A greasy patch with charged edges poses a double problem: a binder must cover the hydrocarbon without stranding nearby charges away from water. This site on tellurite resistance protein TerB, from Geobacteraceae, mixed leucines, isoleucines and a phenylalanine with acidic residues and an arginine. All structures and binding outcomes here were predicted by computation, and none came from an assay.

Target sequence: MSQDAVERFLGRIATDEKFRGQAKLSVSMACVNEGLVVSEEEMSALKRIDFILFELISHTIDDSIKRC

Starting binder: SAKAFRLIFRVGVQILIRLFVRHMGLDPDALDEIDFDEEDEEELLEAFERFLNRYAKKGSPAARRLIDLILLAVRSLFDLYEEFAQAEEEEQQQ

Modelled complex:
């Protein structure tokens, strides 16, 4: 079942800047490095995600914490 | 391919709302308002948007920015799903 892998991928994209940087360079290598097995259709779809929006979300959370 | 985007949209909604609830310190029971098993993706999106917008009016500037970004991210995922679902329907109507 690929749902667990997609969940772990998106969770890491939203919370882990290092993983997000890896995925911006190569989604397939990011999945391999973390042991995430997704189908070809899922891989192609993950490549279409706007990772910049997830980056801004993560930075907004981080900035809120640091200012408090 | 529409099936893959549907999965990504549904997973994305769950992840982003959990991050929001955790960051804001909200009661997890607040999520009972959203039916994550809703089969209609547009209805799920609308419920998600309604939930977040409730907090936007009273939030700090940082909370409002976070809400706006989360809404944009989920809308982007939904739009991808809808684009590919529409394309599949058009192919079948040749």
């Amino acid at each position: 079942m690929s749902q667990d892998a997609v969940e772990r991928f998106l969770g890491r994209i939203a919370t882990d800047e290092k993983f997000r940087g890896q995925a911006k360079l190569s989604v397939s290598m990011a999945c391999v490095n973390e042991g995430l097995v997704v189908s070809e259709e899922e891989m192609s779809a993950l490549k279409r995600i706007d990772f910049i929006l997830f980056e801004l979300i993560s930075h907004t959370i981080d900035d809120s914490i640091k200012r408090c | 391919s529409a099936k893959a985007f549907r999965l990504i949209f549904r997973v994305g909604v769950q992840i982003l709302i959990r991050l929001f609830v955790r960051h804001m310190g909200l009661d997890p029971d607040a999520l009972d308002e959203i039916d994550f098993d809703e089969e209609d993706e547009e209805e799920l999106l609308e419920a998600f948007e309604r939930f977040l917008n409730r907090y936007a009016k009273k939030g700090s500037p940082a909370a409002r920015r976070l809400i706006d970004l989360i809404l944009l991210a989920v809308r982007s995922l939904f739009d991808l799903y809808e684009e590919f679902a529409q394309a599949e329907e058009e192919e079948q109507q040749q």

The 94-residue minibinder met the target through helices 1 and 4. Each step added mutations to the baseline, the best design so far. Because they came in sets, explanations are inferences.

## Step 1: F5N+L7A+L69M

Binder F5 lay against target A45 and R48, L7 against target Q3 and V6, and L69 against target L56 and I57. Flag on this set: a possible large loss of predicted affinity. No reliable complex emerged, perhaps because shrinking two hydrophobic side chains stripped too much from the start of helix 1.

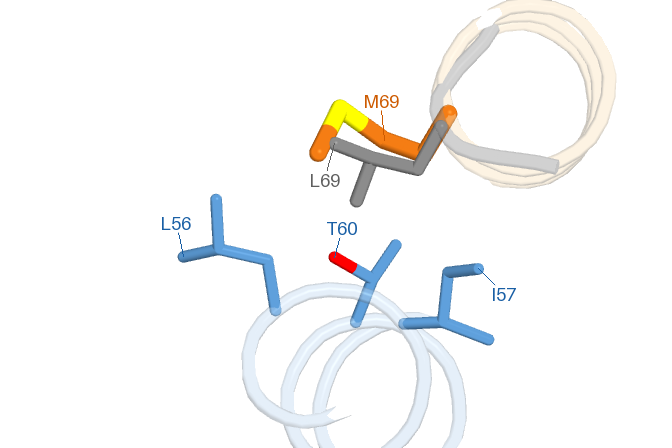
L69M near target L56, I57 and T60, with the old side chain gray, the new one orange and target residues blue. Each close-up shows one of several predicted models, with close polar atoms joined by dashes; the text goes by what most predictions agree on, which may be fewer bonds.

## Step 2: I8V+L16F+F84E

Binder I8 touched target A45, L46 and I49, while L16 met target F54 and F84 met target R48. Think of this set as neutral for predicted binding. V8 kept only target I49 and E84 had no lasting partner, but F16 added target I57. Gains and losses may have cancelled, and the starting design remained the baseline.

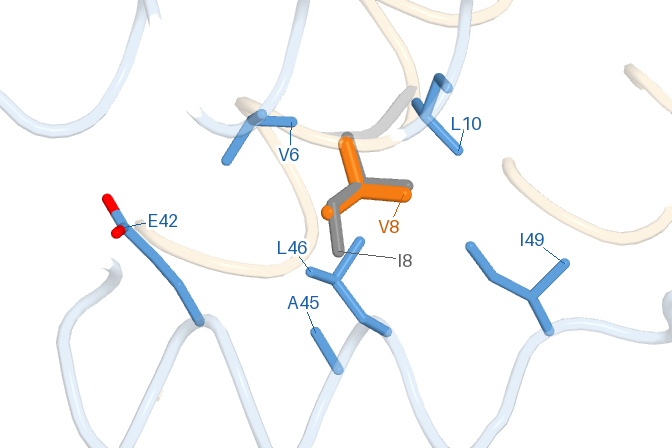
I8V amid target V6, L10, A45, L46 and I49.

## Step 3: I15V+N53L+A62K

Binder I15 rested on target E7, L10 and G11, A62 grazed target T60, and N53 had no stable target contact. Introduced into the binder, these mutations improved predicted affinity, and all were carried forward. V15 kept target E7 and L10, and the binder's L53 stayed off the interface. K62 reached target D63 and S64, hydrogen bonding to the D63 backbone. A long, positive side chain plausibly suited that acidic edge.

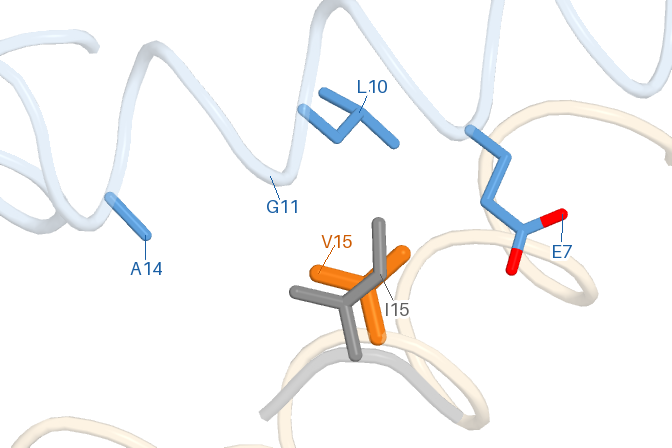
I15V beside target E7, L10, G11 and A14.

## Step 4: F5W+V15Y+K62W

Binder F5 covered target A45 and R48, V15 met target E7 and L10, and K62 met target D63 and S64. Flag on this set: a possible steep drop in computed affinity. W5 lost target R48, Y15 shifted to target G11 and A14, and W62 traded target D63 for T60, bonding to its backbone. The large rings apparently could not sit where their predecessors had.

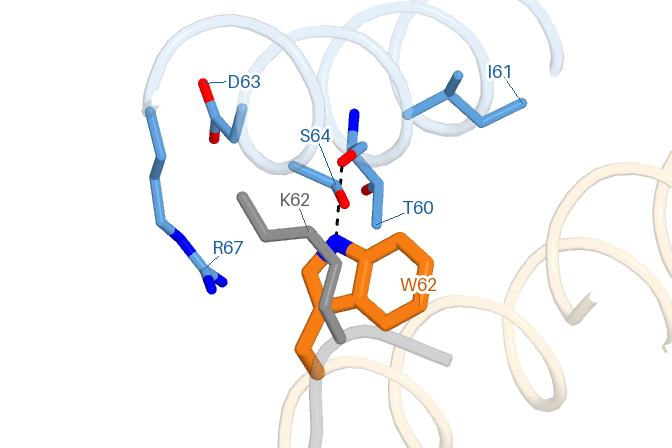
K62W near target T60, D63 and S64.

## Step 5: V11A+G12Y+K62E

Binder V11 sat against target V6, E7 and L10, G12 skimmed target L10, and K62 bonded to the target's D63 backbone. Think of this set as a major downgrade to modelled binding. A11 lost target L10, while Y12 reached target L10, I49 and F54. E62 left target D63 for a salt bridge with target R67. The tyrosine may have wedged apart closely fitted surfaces.

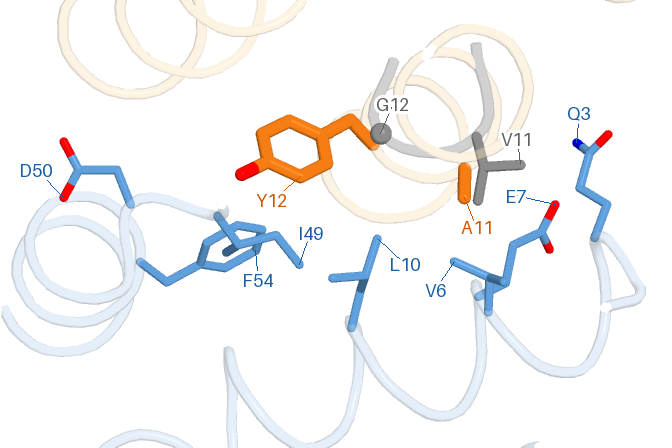
V11A and G12Y near target V6, E7, L10, I49 and F54.

## Step 6: L16Q+L66I+L72I

Binder L16 contacted target F54, L66 target T60 and I61, and L72 target L53. Once introduced, these mutations severely compromised predicted affinity. Each new residue kept the same partners, so its contacts explained little. Glutamine may have matched the aromatic ring poorly, and isoleucine, which branches near the backbone, suits helices less well than leucine.

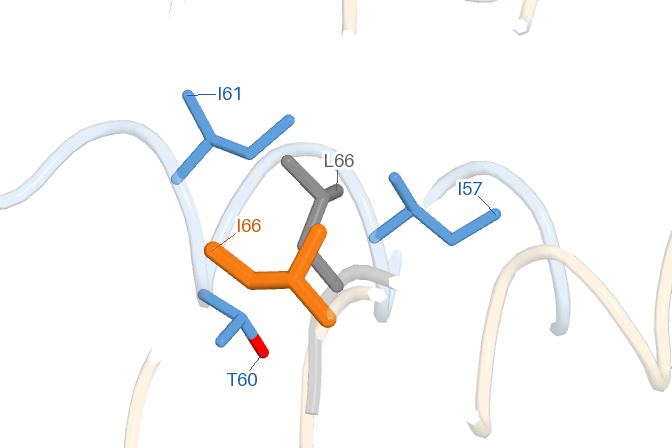
L66I against target I57, T60 and I61.

## Step 7: S1Y+F5I+L7Q

Binder S1 hydrogen bonded to target E41, F5 met target A45 and R48, and L7 touched target M1, Q3, V6 and E42. Flag on this set: a possible large fall in expected affinity. Y1 moved to target S44, I5 lost target R48, and Q7 gave up target M1 and V6 while hydrogen bonding to E42. That bond seemingly could not repay the lost hydrophobic cover.

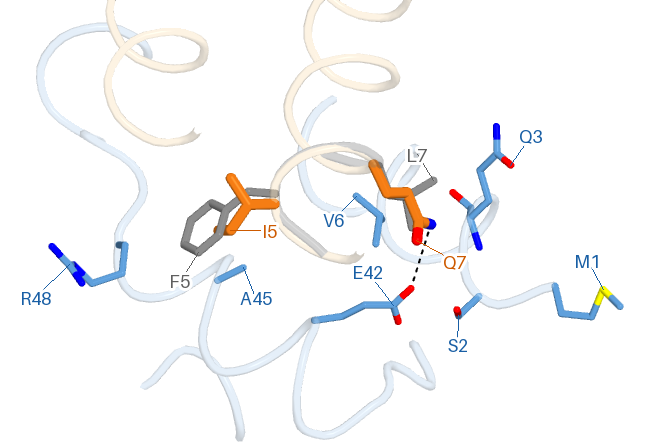
L7Q and F5I near target Q3, V6, E42, A45 and R48.

## Step 8: I8D+R65N+I70L

Binder I8 nestled against target A45 and L46, R65 brushed target T60, and I70 met target I57. Think of this set as a severe downgrade to predicted binding. The binder could not be placed with any certainty. Aspartate was the likeliest cause, since burying a charge among hydrocarbons removes its water without supplying a partner.

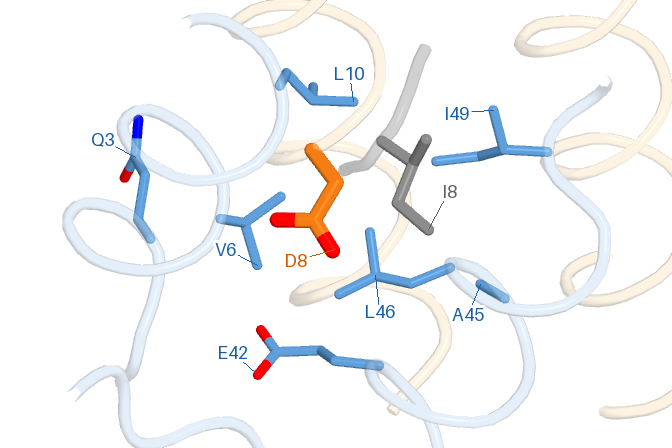
I8D amid target E42, A45, L46 and I49.

## Step 9: I8V+K57D+F84E

Binder I8 again began against target A45 and L46, F84 lay on target R48, and K57 had no lasting target contact. Introduced together, these mutations raised predicted affinity and became part of the baseline. V8 kept target L46, while neither D57 nor E84 held a partner, so the contacts did not explain the gain. I8V and F84E had also appeared in neutral step 2, but with another companion and baseline, so K57D could not be singled out.

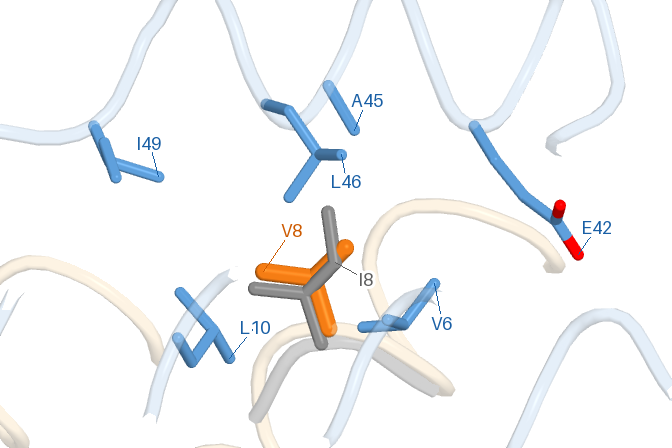
I8V near target A45, L46 and I49.

## Step 10: K3R+Q14R+H23Y

Binder H23 touched target I61, while K3 and Q14 had no stable partners. Flag on this set: possibly no change in predicted affinity, so it was not kept. R14 formed a salt bridge with target E7, R3 stayed free, and Y23 only skimmed target I61. The bridge perhaps added little because binder R18 already paired with that glutamate.

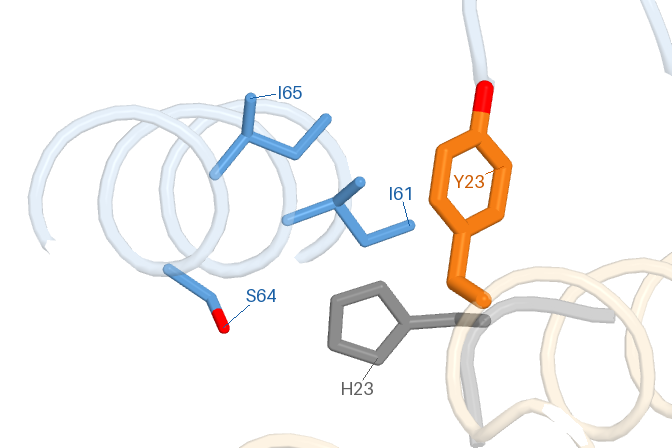
H23Y near target I61, S64 and I65.

## Step 11: A4K+L19V+A73F

Binder A4 lay against target E41 and E42, L19 against target I61, and A73 against target L53. Think of this set as a large downgrade to computed binding. K4 gained a salt bridge with target E42, V19 kept its partner, and F73 spread across target I49, D50, L53, F54 and I57. Yet binder L7 lost target E42 and V8 lost target L46, suggesting that added bulk had nudged helix 1 out of place.

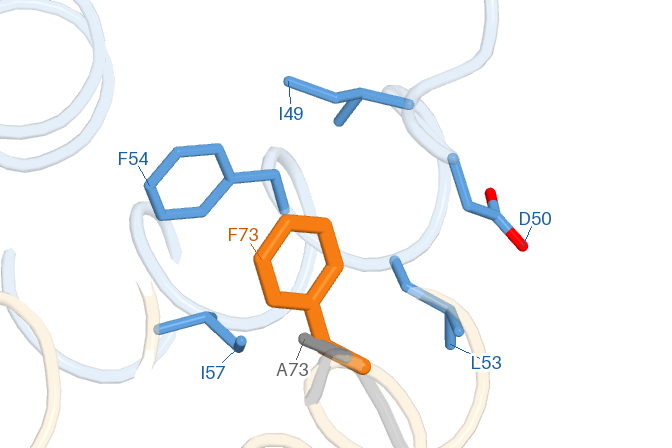
A73F among target I49, D50, L53, F54 and I57.

## Step 12: L16F+D27P+K62A

Binder L16 met target F54, K62 met target D63, and the loop residue D27 had no regular partner. Introduced into the binder, this set lowered predicted affinity. F16 added target I57, P27 stayed off the interface, and A62 only grazed target T60 and S64. Since L16F had been tolerated in step 2, suspicion fell more on losing the lysine or stiffening the loop.

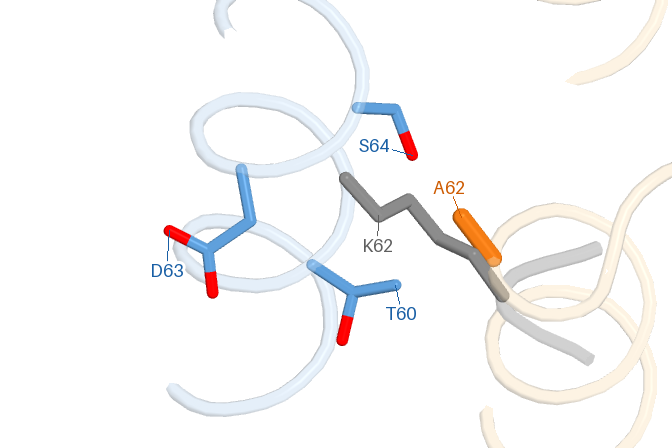
K62A near target T60, D63 and S64.

## Step 13: V8L+G12Q+I70L

Binder V8 touched target L46, G12 lightly met target L10, and I70 rested on target I57. Flag on this set: a possible loss of modelled affinity. L8 added target V6 and A45, and L70 kept its partner. Q12 reached target F54, which binder L16 lost. As in step 5, a side chain at position 12 may have crowded its neighbors.

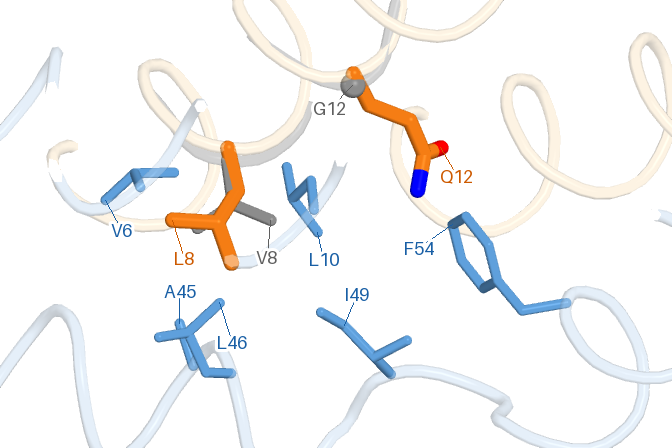
V8L and G12Q near target V6, L10, A45, L46 and F54.

## Step 14: V15Y+L66I+L69I

Binder V15 contacted target E7 and L10, L66 target T60 and I61, and L69 target L56 and I57. Think of this set as a downgrade to expected binding. I69 kept its partners, but I66 lost target I61. Y15 again swung to target G11 and A14, suggesting that tyrosine was too large for the valine's space.

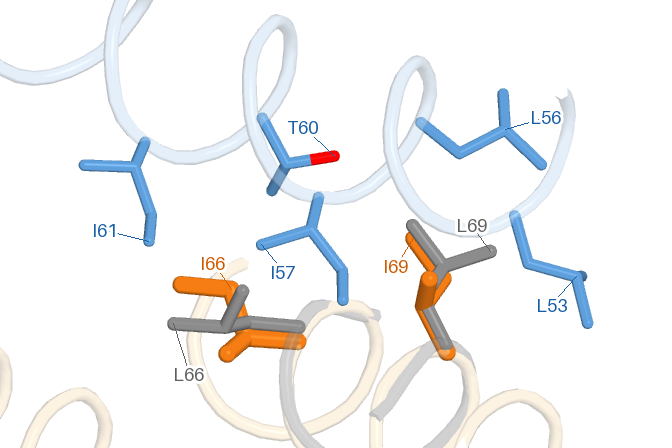
L69I and L66I along target L56, I57, T60 and I61.

## Step 15: A4Y+L16K+K62M

Binder A4 faced target E41 and E42, L16 target F54, and K62 target D63. Introduced together, these mutations sharply reduced predicted affinity. No dependable binding arrangement was found. Plausible causes included a ring in an alanine-sized space, a charge beside the hydrophobic patch, and the missing positive charge at the acidic edge.

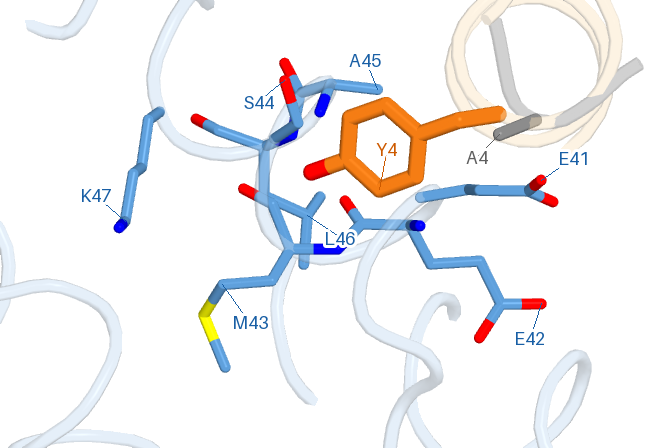
A4Y near target E41, E42 and A45, with the variant laid onto the baseline's pose.

## Step 16: L19M+K62E+L72P

Binder L19 touched target I61, K62 target D63, and L72 target L53. Flag on this set: a possible decline in computed affinity. M19 added target A14, but E62 left target D63 and only brushed S64, and P72 scarcely reached target L53. Like charges may have repelled, and proline, lacking a backbone NH, probably disturbed helix 4.

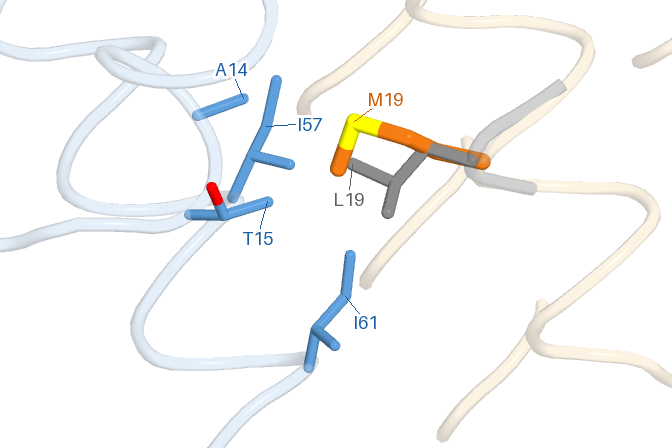
L19M near target A14, T15, I57 and I61.

## Step 17: S1F+L69F+L80N

Binder S1 grazed target E41, L69 spanned target L56 and I57, and L80 lay along target R48. Think of this set as a downgrade to predicted binding. F1 settled against target E41 and N80 hydrogen bonded to the target's R48 backbone. However, F69 lost target I57 and binder L77 lost target I49, so helix 4 probably fitted less snugly.

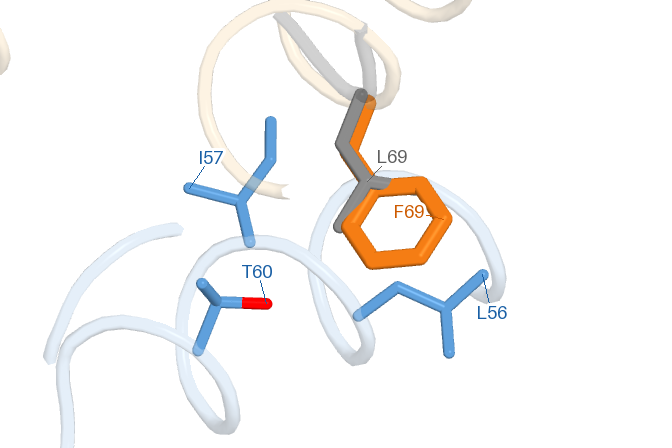
L69F beside target L56, I57 and T60.

## Step 18: L72N+L80F+E83H

Binder L72 met target L53, L80 met target R48, and E83 formed a salt bridge with that arginine. Introduced into the binder, this set weakened modelled affinity. N72 and F80 kept their partners, but H83 had none, and binder L77 again lost target I49. Breaking the charge pair and setting an amide against leucine were both plausible costs.

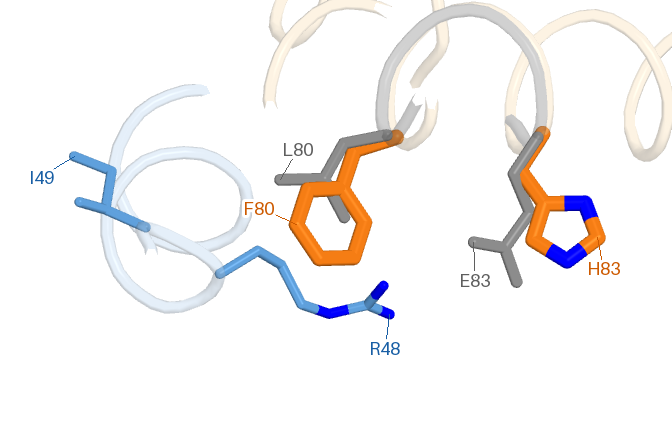
L80F and E83H near target R48 and I49.

## Step 19: A4K+L16V+L69V

Binder A4 touched target E41 and E42, L16 target F54, and L69 target L56 and I57. Flag on this set: a possible loss of predicted affinity. K4 kept only target E41, V69 held its partners, and V16 merely skimmed target F54 and I57. Binder L7 and V8 lost the same contacts as in step 11, hinting that the shared A4K unsettled helix 1.

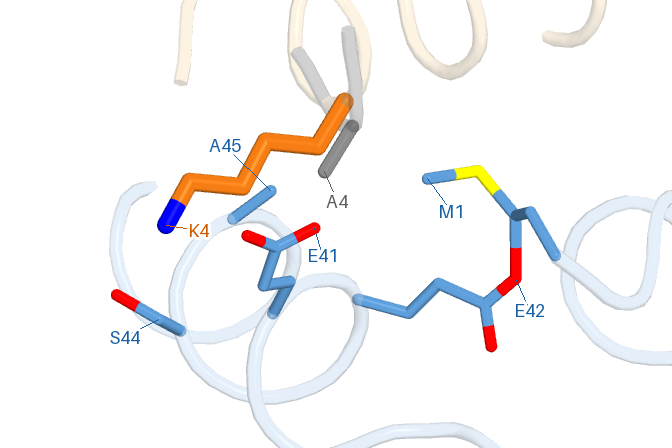
A4K near target E41, E42, S44 and A45.

## What the target wanted

The best design came from step 9. It carried I8V+I15V+N53L+K57D+A62K+F84E and was predicted to bind better than the start, with a confidently modelled interface.

Final binder: SAKAFRLVFRVGVQVLIRLFVRHMGLDPDALDEIDFDEEDEEELLEAFERFLLRYADKGSPKARRLIDLILLAVRSLFDLYEEEAQAEEEEQQQ

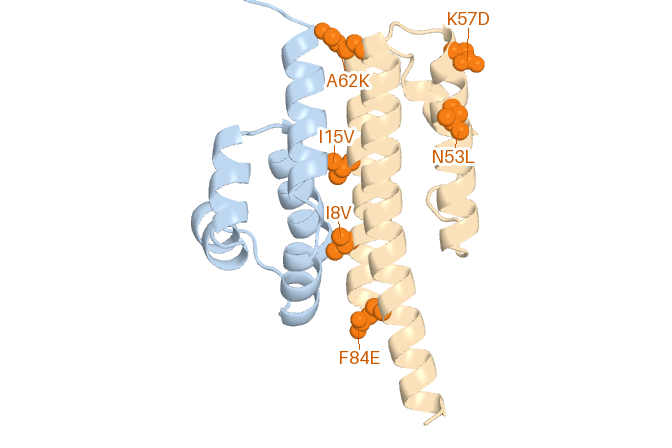
The final complex, with the target pale blue, the binder pale orange and side chains that differ from the start as orange spheres.

The predictions favored a hydrophobic center with closely fitted side chains, although no step isolated a single position. On binder helix 1, V8, V11 and V15 covered target L46, V6 and L10, with F5 and L7 alongside, while L16 and L19 met target F54 and I61. On helix 4, L66, L69, I70, L72 and L77 ran along the target's hydrophobic stretch from I49 to I61. Binder positions 4, 12 and 73 appeared to need small residues.

At the edges, the favored design set opposite charges together: binder R18 with target E7, K62 beside target D63, and E83 with target R48. The predictions argued against charged or polar residues at binder positions 7, 8, 16 and 72, large rings at 4, 12, 15 and 73, and proline within helix 4. Extra contacts often accompanied weaker predicted binding, so preserving the fit of neighboring residues seemed to matter more than touching more of the target.